The target was a STAS/SEC14 domain-containing protein from Bacteroidota. The site was a largely hydrophobic, mostly helical surface, bordered by polar residues and a short stretch of strand. The binder was a 92-residue minibinder. All structures and binding outcomes described here were computed, and none was measured experimentally.

Target sequence: MTINPLIMNSDVSYEVIKINEKKILVRRFSGSVKLDDIIFSFKFIIEQNLLEGVSGVITDFINSNIEFSFADLREIANRIKSNPKLKGLKYAVVVDPPQKVVFPLMVGNQNPDLGVKPFSSEESAINWILE

Starting binder sequence: SEEIKEKLVDIAAEYAEKNDFYKDQTETFKEILDIVAEVLEADDITLEIVDKVIKKVKKLMKKVKKKKDNSSLEALEKIYNALLELKKKLEQ

Predicted structure:
Amino acid sequence: MTINPLIMNSDVSYEVIKINEKKILVRRFSGSVKLDDIIFSFKFIIEQNLLEGVSGVITDFINSNIEFSFADLREIANRIKSNPKLKGLKYAVVVDPPQKVVFPLMVGNQNPDLGVKPFSSEESAINWILE
Amino acid sequence: SEEIKEKLVDIAAEYAEKNDFYKDQTETFKEILDIVAEVLEADDITLEIVDKVIKKVKKLMKKVKKKKDNSSLEALEKIYNALLELKKKLEQ
Repeated sequence: MTINPLIMNSDVSYEVIKINEKKILVRRFSGSVKLDDIIFSFKFIIEQNLLEGVSGVITDFINSNIEFSFADLREIANRIKSNPKLKGLKYAVVVDPPQKVVFPLMVGNQNPDLGVKPFSSEESAINWILE
Repeated sequence: SEEIKEKLVDIAAEYAEKNDFYKDQTETFKEILDIVAEVLEADDITLEIVDKVIKKVKKLMKKVKKKKDNSSLEALEKIYNALLELKKKLEQ
């Protein structure tokens, strides 16, 4: 079931795409993105049951201004680790300019079991999730 | 405090790009990113934190010199110099 969210604080869109019998959830942030926006997005995903049959999640930050700190990412990682509905998925983070790759690289290194990696394109993120 | 975090992110970004972050990362690559992350995680950067991280940087610099890993040594030298500059300001 496809759900069209109305309006969120940071204008997040959600799309489930299907490739080779596998589903990928794509969420696209725009504008200012704070920690609470990320936490709310995870709650929304769970409440709307958007992870059913999903192999991975793409989080696209290309058109966003990240306003949460690296310290805030510990909260995000802990929420994923503690929730059975969020564990076991591949989390691809799509970012542009080089500085934005640093945070997801660090999160992936500190949390190898979470399956977190950055990418510069949606296509490369999809390929990684479908491996 | 915010100025040093931005400098360290820039150093880490340059290093990540030079080492093709899309590929499998070496142990040294992960260790350098972890050093930067330790500073980024601090709410307030104190002399205690700076001294602790400088010790880690020096130890890793010795390791990468033995391996003749010049790309990692260059990144560590930039991190070291940035932390020394911050340490001097904090001691004022």

In the starting model, binder helix 1 lay against target P98, Q99 and V102, while helix 2 ran across target F70, R74, L105, M106, N109 and Q110. The loop between them reached target V101, L105 and P118. Each design was made from, and compared with, the best sequence so far, called the baseline.

## Design 1: A16->Q + F21->L

Binder A16, in helix 1, grazed target L105, and F21, in the loop, rested against target V101, L105 and P118. The double mutant ranked worse and was not kept. Q16 only brushed target V101 and L105, and L21 made no stable contact, although binder Y22 now reached V101. Losing the aromatic ring may have been costly, but the two mutations were not tested separately.

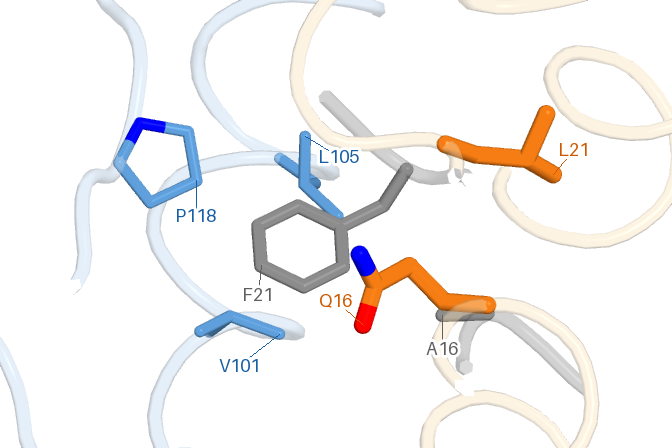
A16->Q + F21->L near target V101, L105 and P118, with old side chains in gray, new ones in orange and target residues in blue. Dashes in these pictures mark polar contacts in a single prediction; a bond that most other predictions lack is treated as absent in the text.

## Design 2: F29->Y

Binder F29, in helix 2, made marginal contact with target L105. Predicted affinity was lower with tyrosine, and the baseline stood. Y29 touched L105 just as lightly, while binder Y22 gained a backbone hydrogen bond to target K117 and binder A13 lost target Q99. The added hydroxyl may have suited these nonpolar surroundings poorly.

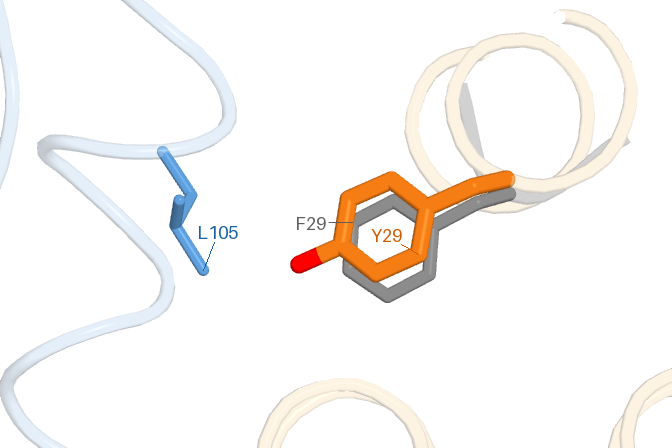
F29->Y beside target L105.

## Design 3: V36->A

In helix 2, binder V36 sat against target M106. The alanine variant outperformed the starting design in silico and became the baseline. A36 hardly reached M106, and binder V9 shifted from target V102 to F70. The smaller residue may have let the helices settle differently, and alanine also favors helix formation more than valine does.

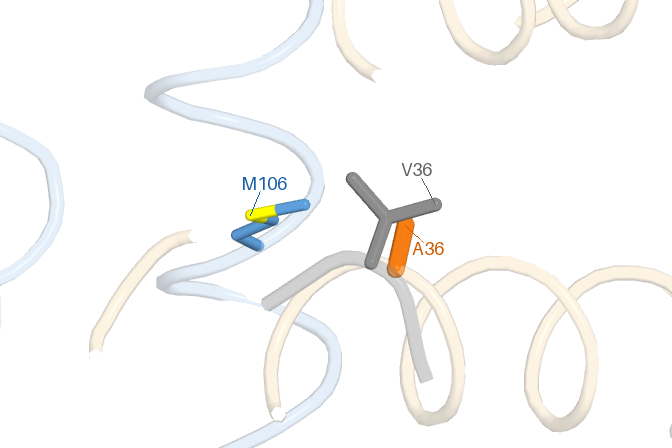
V36->A beside target M106.

## Design 4: K23->Q

Binder K23, in the loop, had no persistent contact with the target. Predicted affinity increased with glutamine, and the mutation was carried forward. Q23 hydrogen-bonded to the backbone of target P118 and lay against F119. Binder Y22 gained target P97 and V101, and binder L33 gained M106, while binder F21 lost V101 and L105 and binder A12 lost V102. The neutral amide probably anchored the loop to the target strand.

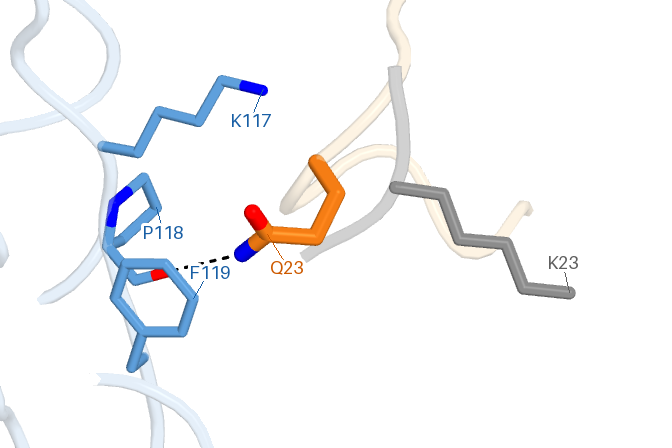
K23->Q near target K117, P118 and F119.

## Design 5: L40->I

Binder L40, late in helix 2, contacted target F70. The isoleucine design ranked worse and was set aside. I40 reached target F70, F103 and M106, and helix 1 gained contacts around V102, but binder V9 lost F70, L33 lost N109 and E41 lost M106. Branching close to the backbone may have disturbed the seating of helix 2 despite the wider local contact.

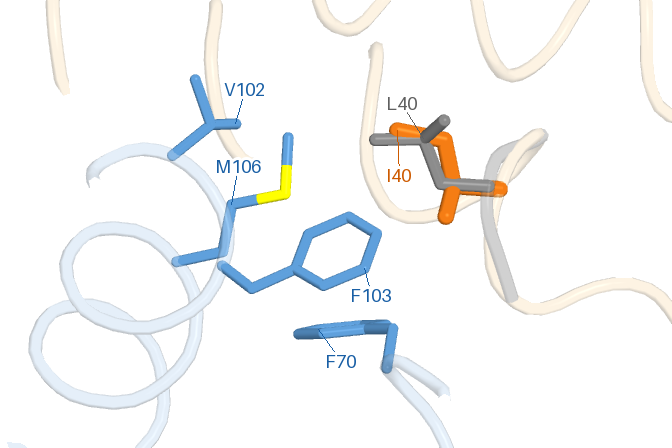
L40->I among target F70, V102, F103 and M106.

## Design 6: A13->L

Binder A13, in helix 1, lay against target P98. With leucine, the design underperformed the baseline in silico by a wide margin and was dropped. The variant could not be placed reliably on the target. A likely explanation was that helix 1 approached P98 too closely to admit a large side chain.

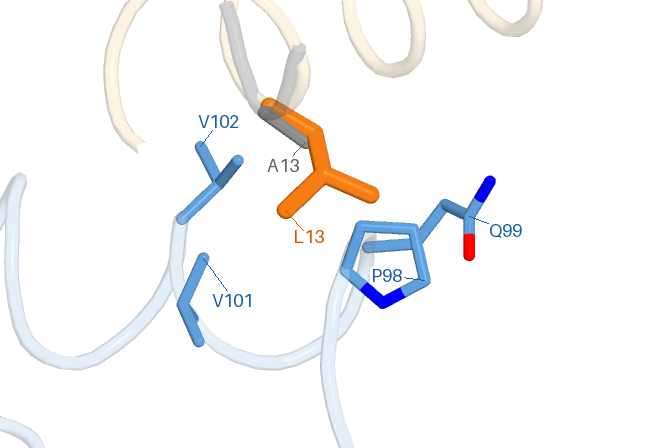
A13->L, laid onto the earlier design's pose, near target P98, Q99, V101 and V102.

## Design 7: E41->D

At the end of helix 2, binder E41 contacted target F70 and M106, formed a salt bridge with R74 and hydrogen-bonded to Q110. Predicted affinity decreased sharply with aspartate, so the baseline was retained. D41 kept the salt bridge but none of the other interactions, and helix 1 shifted toward target Q99 and V102. Charge alone appeared insufficient once the side chain was one methylene shorter.

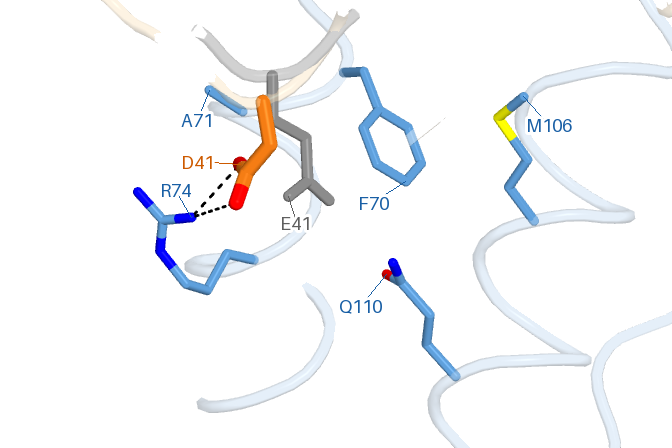
E41->D among target F70, A71, R74, M106 and Q110.

## Design 8: K30->L

Binder K30, in helix 2, rested against target N109 and shared a backbone hydrogen bond with it. The leucine variant ranked far worse and was not adopted. L30 preserved both interactions, so the local contacts did not explain the result. Farther away, binder Y22 lost target P97 and binder Q23 lost its hydrogen bond to target P118.

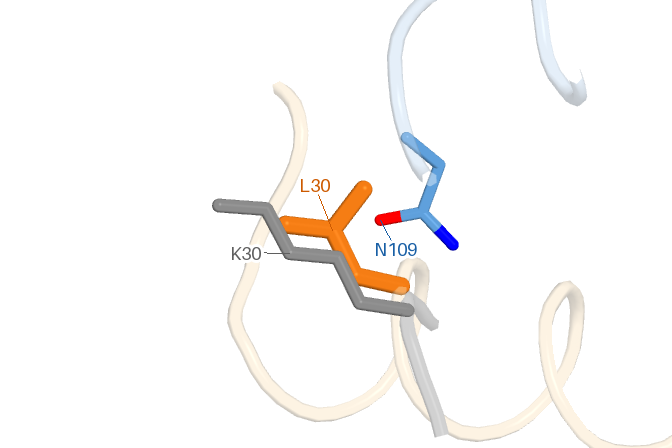
K30->L beside target N109.

## Design 9: F29->L

In the current baseline, binder F29 lay firmly against target L105. Predicted affinity was much lower with leucine, and phenylalanine stayed. L29 had no lasting target contact. Binder Q25 gained L105 and L40 gained M106, but binder Y22 lost P97 and A37 lost M106. Together with the tyrosine result, this suggested a need for both the reach of a ring and a nonpolar tip.

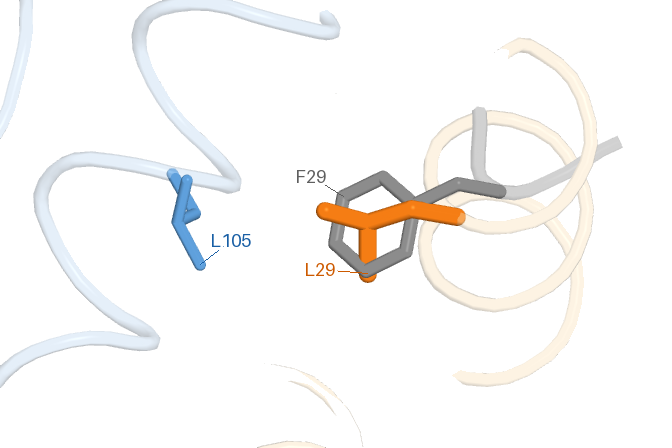
F29->L beside target L105.

## Design 10: Q23->Y

Binder Q23 linked the loop to the backbone of target P118 and touched F119. The tyrosine design strongly underperformed in silico and was discarded. Y23 still met F119, but a backbone hydrogen bond to target K117 replaced the bond to P118, and binder Y22 lost target P97. The bulky ring probably could not reproduce the geometry of the amide.

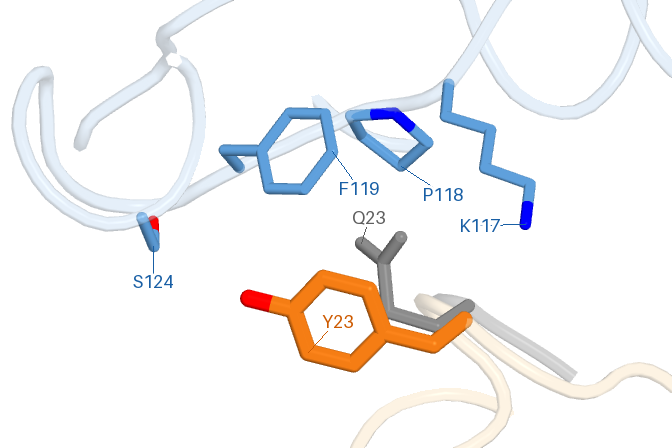
Q23->Y near target K117, P118, F119 and S124.

## Design 11: L33->T

Binder L33, in the middle of helix 2, contacted target L105, M106 and N109. Threonine produced a large decrease in predicted affinity, leaving the baseline in place. No dependable binding arrangement emerged. A short, partly polar side chain probably left the hydrophobic center of the site poorly covered.

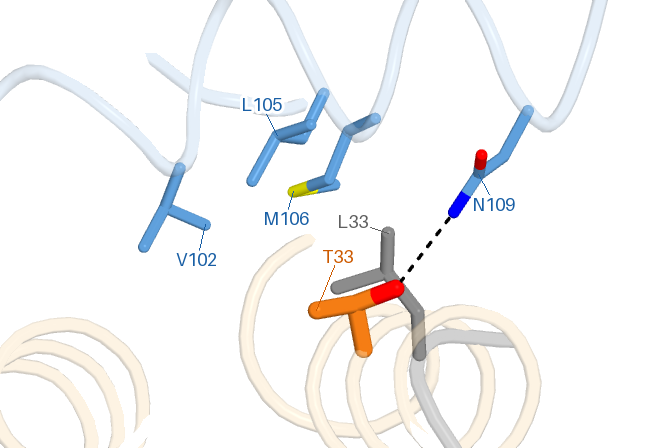
L33->T near target V102, L105, M106 and N109.

## Design 12: L33->E

The same binder leucine, seated against target L105, M106 and N109, was changed to glutamate. This design ranked far below the baseline and was not kept. Its position on the target was also uncertain. Glutamate had more length than threonine, but burying its charge against leucine and methionine was likely unfavorable.

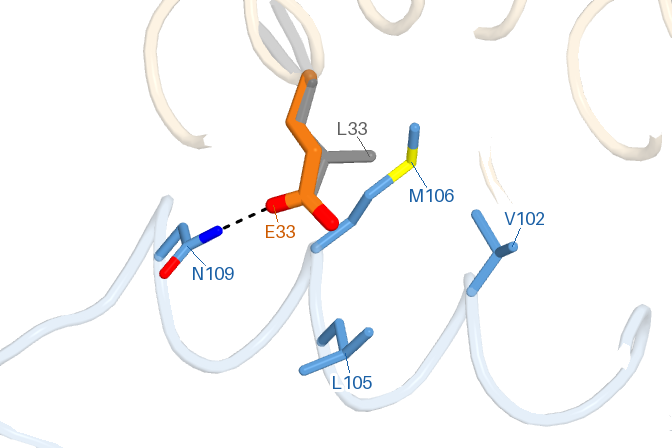
L33->E near target V102, L105, M106 and N109.

## Design 13: K30->N + L33->D

Binder K30 and L33, one helical turn apart, both touched target N109, and L33 also covered L105 and M106. Predicted affinity was far lower for the pair, and neither mutation was retained. The complex could not be modelled with confidence. Aspartate at position 33 was a plausible cause given the earlier polar substitutions, although its effect could not be separated from that of N30.

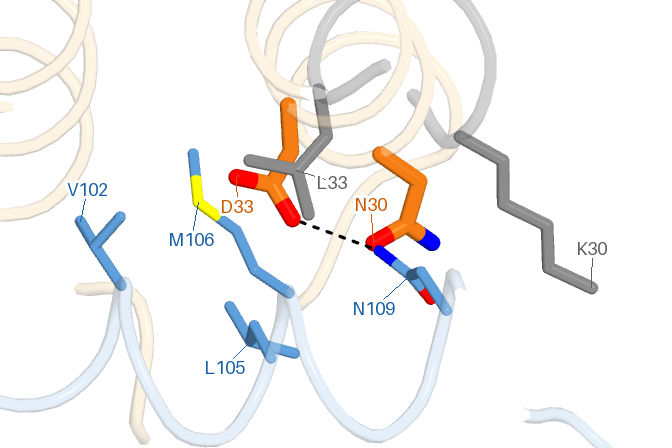
K30->N + L33->D near target V102, L105, M106 and N109.

## Design 14: E41->G

Glycine removed the binder side chain that spanned target F70, R74, M106 and Q110. The design ranked much worse, and the baseline was unchanged. G41 only skimmed target F70, A71 and R74. The loop also rearranged: binder F21 regained target V101 and L105, while Y22 lost P97 and V101 and Q23 lost its hydrogen bond. As with aspartate, position 41 appeared to need a longer side chain.

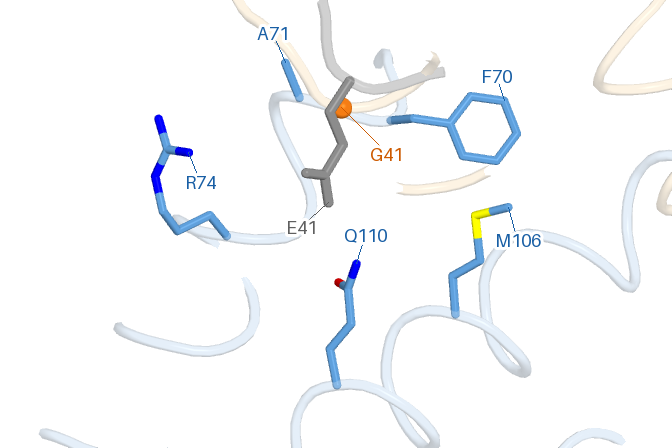
E41->G among target F70, A71, R74, M106 and Q110.

## Design 15: Q23->P

Proline replaced binder Q23, the loop's contact with target P118 and F119. In silico, the variant underperformed by a large margin and was dropped. P23 made only glancing contact with target K117 and P118, and binder L33 and A37 both lost target M106. Proline could not donate a hydrogen bond and may also have constrained the loop unfavorably.

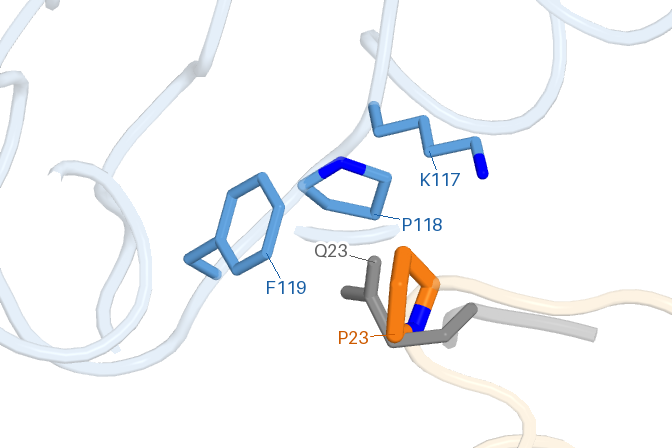
Q23->P near target K117, P118 and F119.

## Design 16: L33->F

Binder L33, in contact with target L105, M106 and N109, was changed to phenylalanine. Predicted affinity was essentially unchanged, and leucine was retained. F33 lay against target V102 and L105. Binder A12 and F21 regained contacts, whereas Y22 lost target P97 and V101 and Q23 lost its hydrogen bond. The position seemed to tolerate a different shape provided the residue stayed large and hydrophobic.

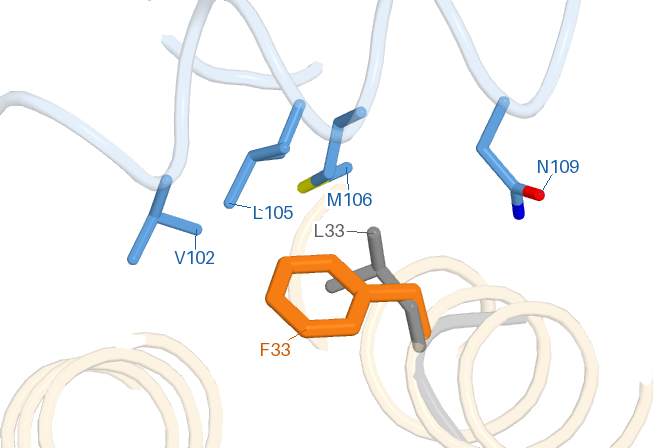
L33->F near target V102, L105, M106 and N109.

## Design 17: A12->L + E41->M

Binder A12, in helix 1, scarcely reached target V102, while binder E41 engaged target F70, R74, M106 and Q110. Predicted affinity was higher, and the double mutant became the baseline. L12 sat against V102. M41 contacted all four former partners of the glutamate, with a backbone hydrogen bond to R74 but no salt bridge. Binder V9 gained V102 and binder D34 hydrogen-bonded to Q110, while binder L33 lost M106. Better nonpolar coverage probably helped, but neither mutation could be credited alone.

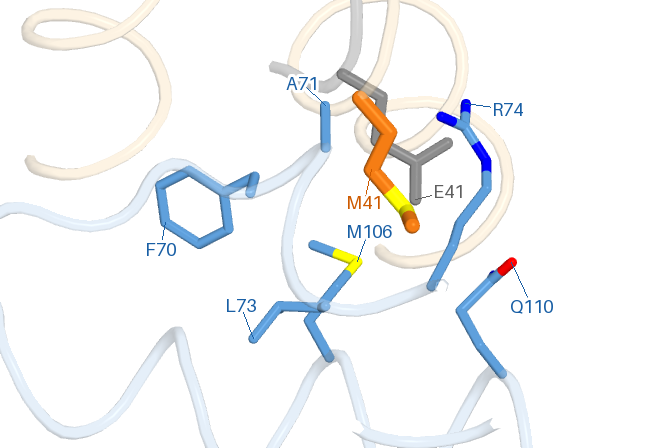
E41->M among target F70, A71, L73, R74, M106 and Q110.

## Design 18: A13->M + A42->V

Binder A13 rested against target P98, and binder A42, in the loop after helix 2, lightly touched target R74. The combination ranked far worse and was not adopted. M13 reached target P98, Q99 and V102, but binder V9 lost Q99 and V102, and binder D10 lost a hydrogen bond to Q99. V42 made no stable contact. Crowding at position 13 would agree with the leucine result, although V42 may have contributed.

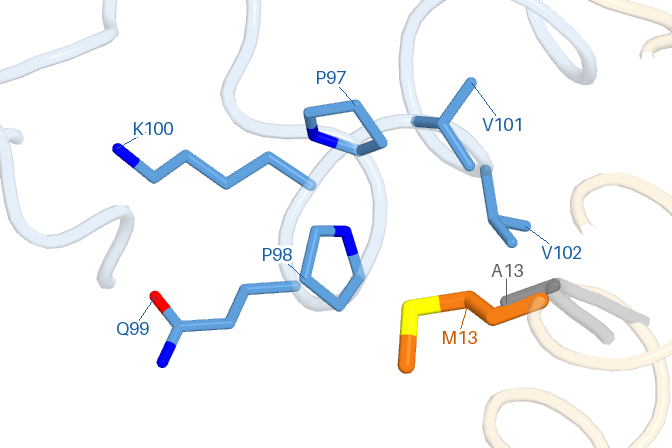
A13->M near target P97, P98, Q99, K100, V101 and V102.

## Final design and site preferences

Design 17 was the best overall, carrying A12->L + K23->Q + V36->A + E41->M. It ranked far better than the starting design, and its interface was predicted with confidence.

Final binder sequence: SEEIKEKLVDILAEYAEKNDFYQDQTETFKEILDIAAEVLMADDITLEIVDKVIKKVKKLMKKVKKKKDNSSLEALEKIYNALLELKKKLEQ

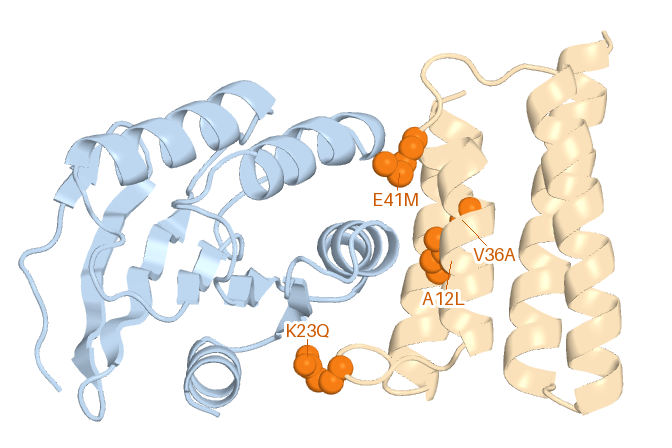
The whole final complex, with the target in pale blue, the binder in pale orange and side chains that differ from the start as orange spheres.

The predictions favored nonpolar coverage of the target's helical face. In binder helix 1, V9 and L12 covered target V102, while a small alanine at position 13 suited P98. In helix 2, target L105 was best served by phenylalanine at binder position 29 and leucine or phenylalanine at 33. Binder A37 met target M106, alanine was preferred to valine at 36, and leucine was preferred to isoleucine at 40, against target F70. Position 41 favored a long side chain spanning target F70, R74, M106 and Q110, and a charge was not required, at least alongside L12.

At the margins, the predictions favored glutamine at binder position 23 for the backbone of target P118, and lysine at 30 beside target N109. Binder D10 and D34 added hydrogen bonds, and Y22 covered target V101 and P118, but these positions were not varied. The changes to avoid were polar or charged residues at 33, bulk at 13, short residues at 41, tyrosine or leucine at 29, leucine at 30, and tyrosine or proline at 23.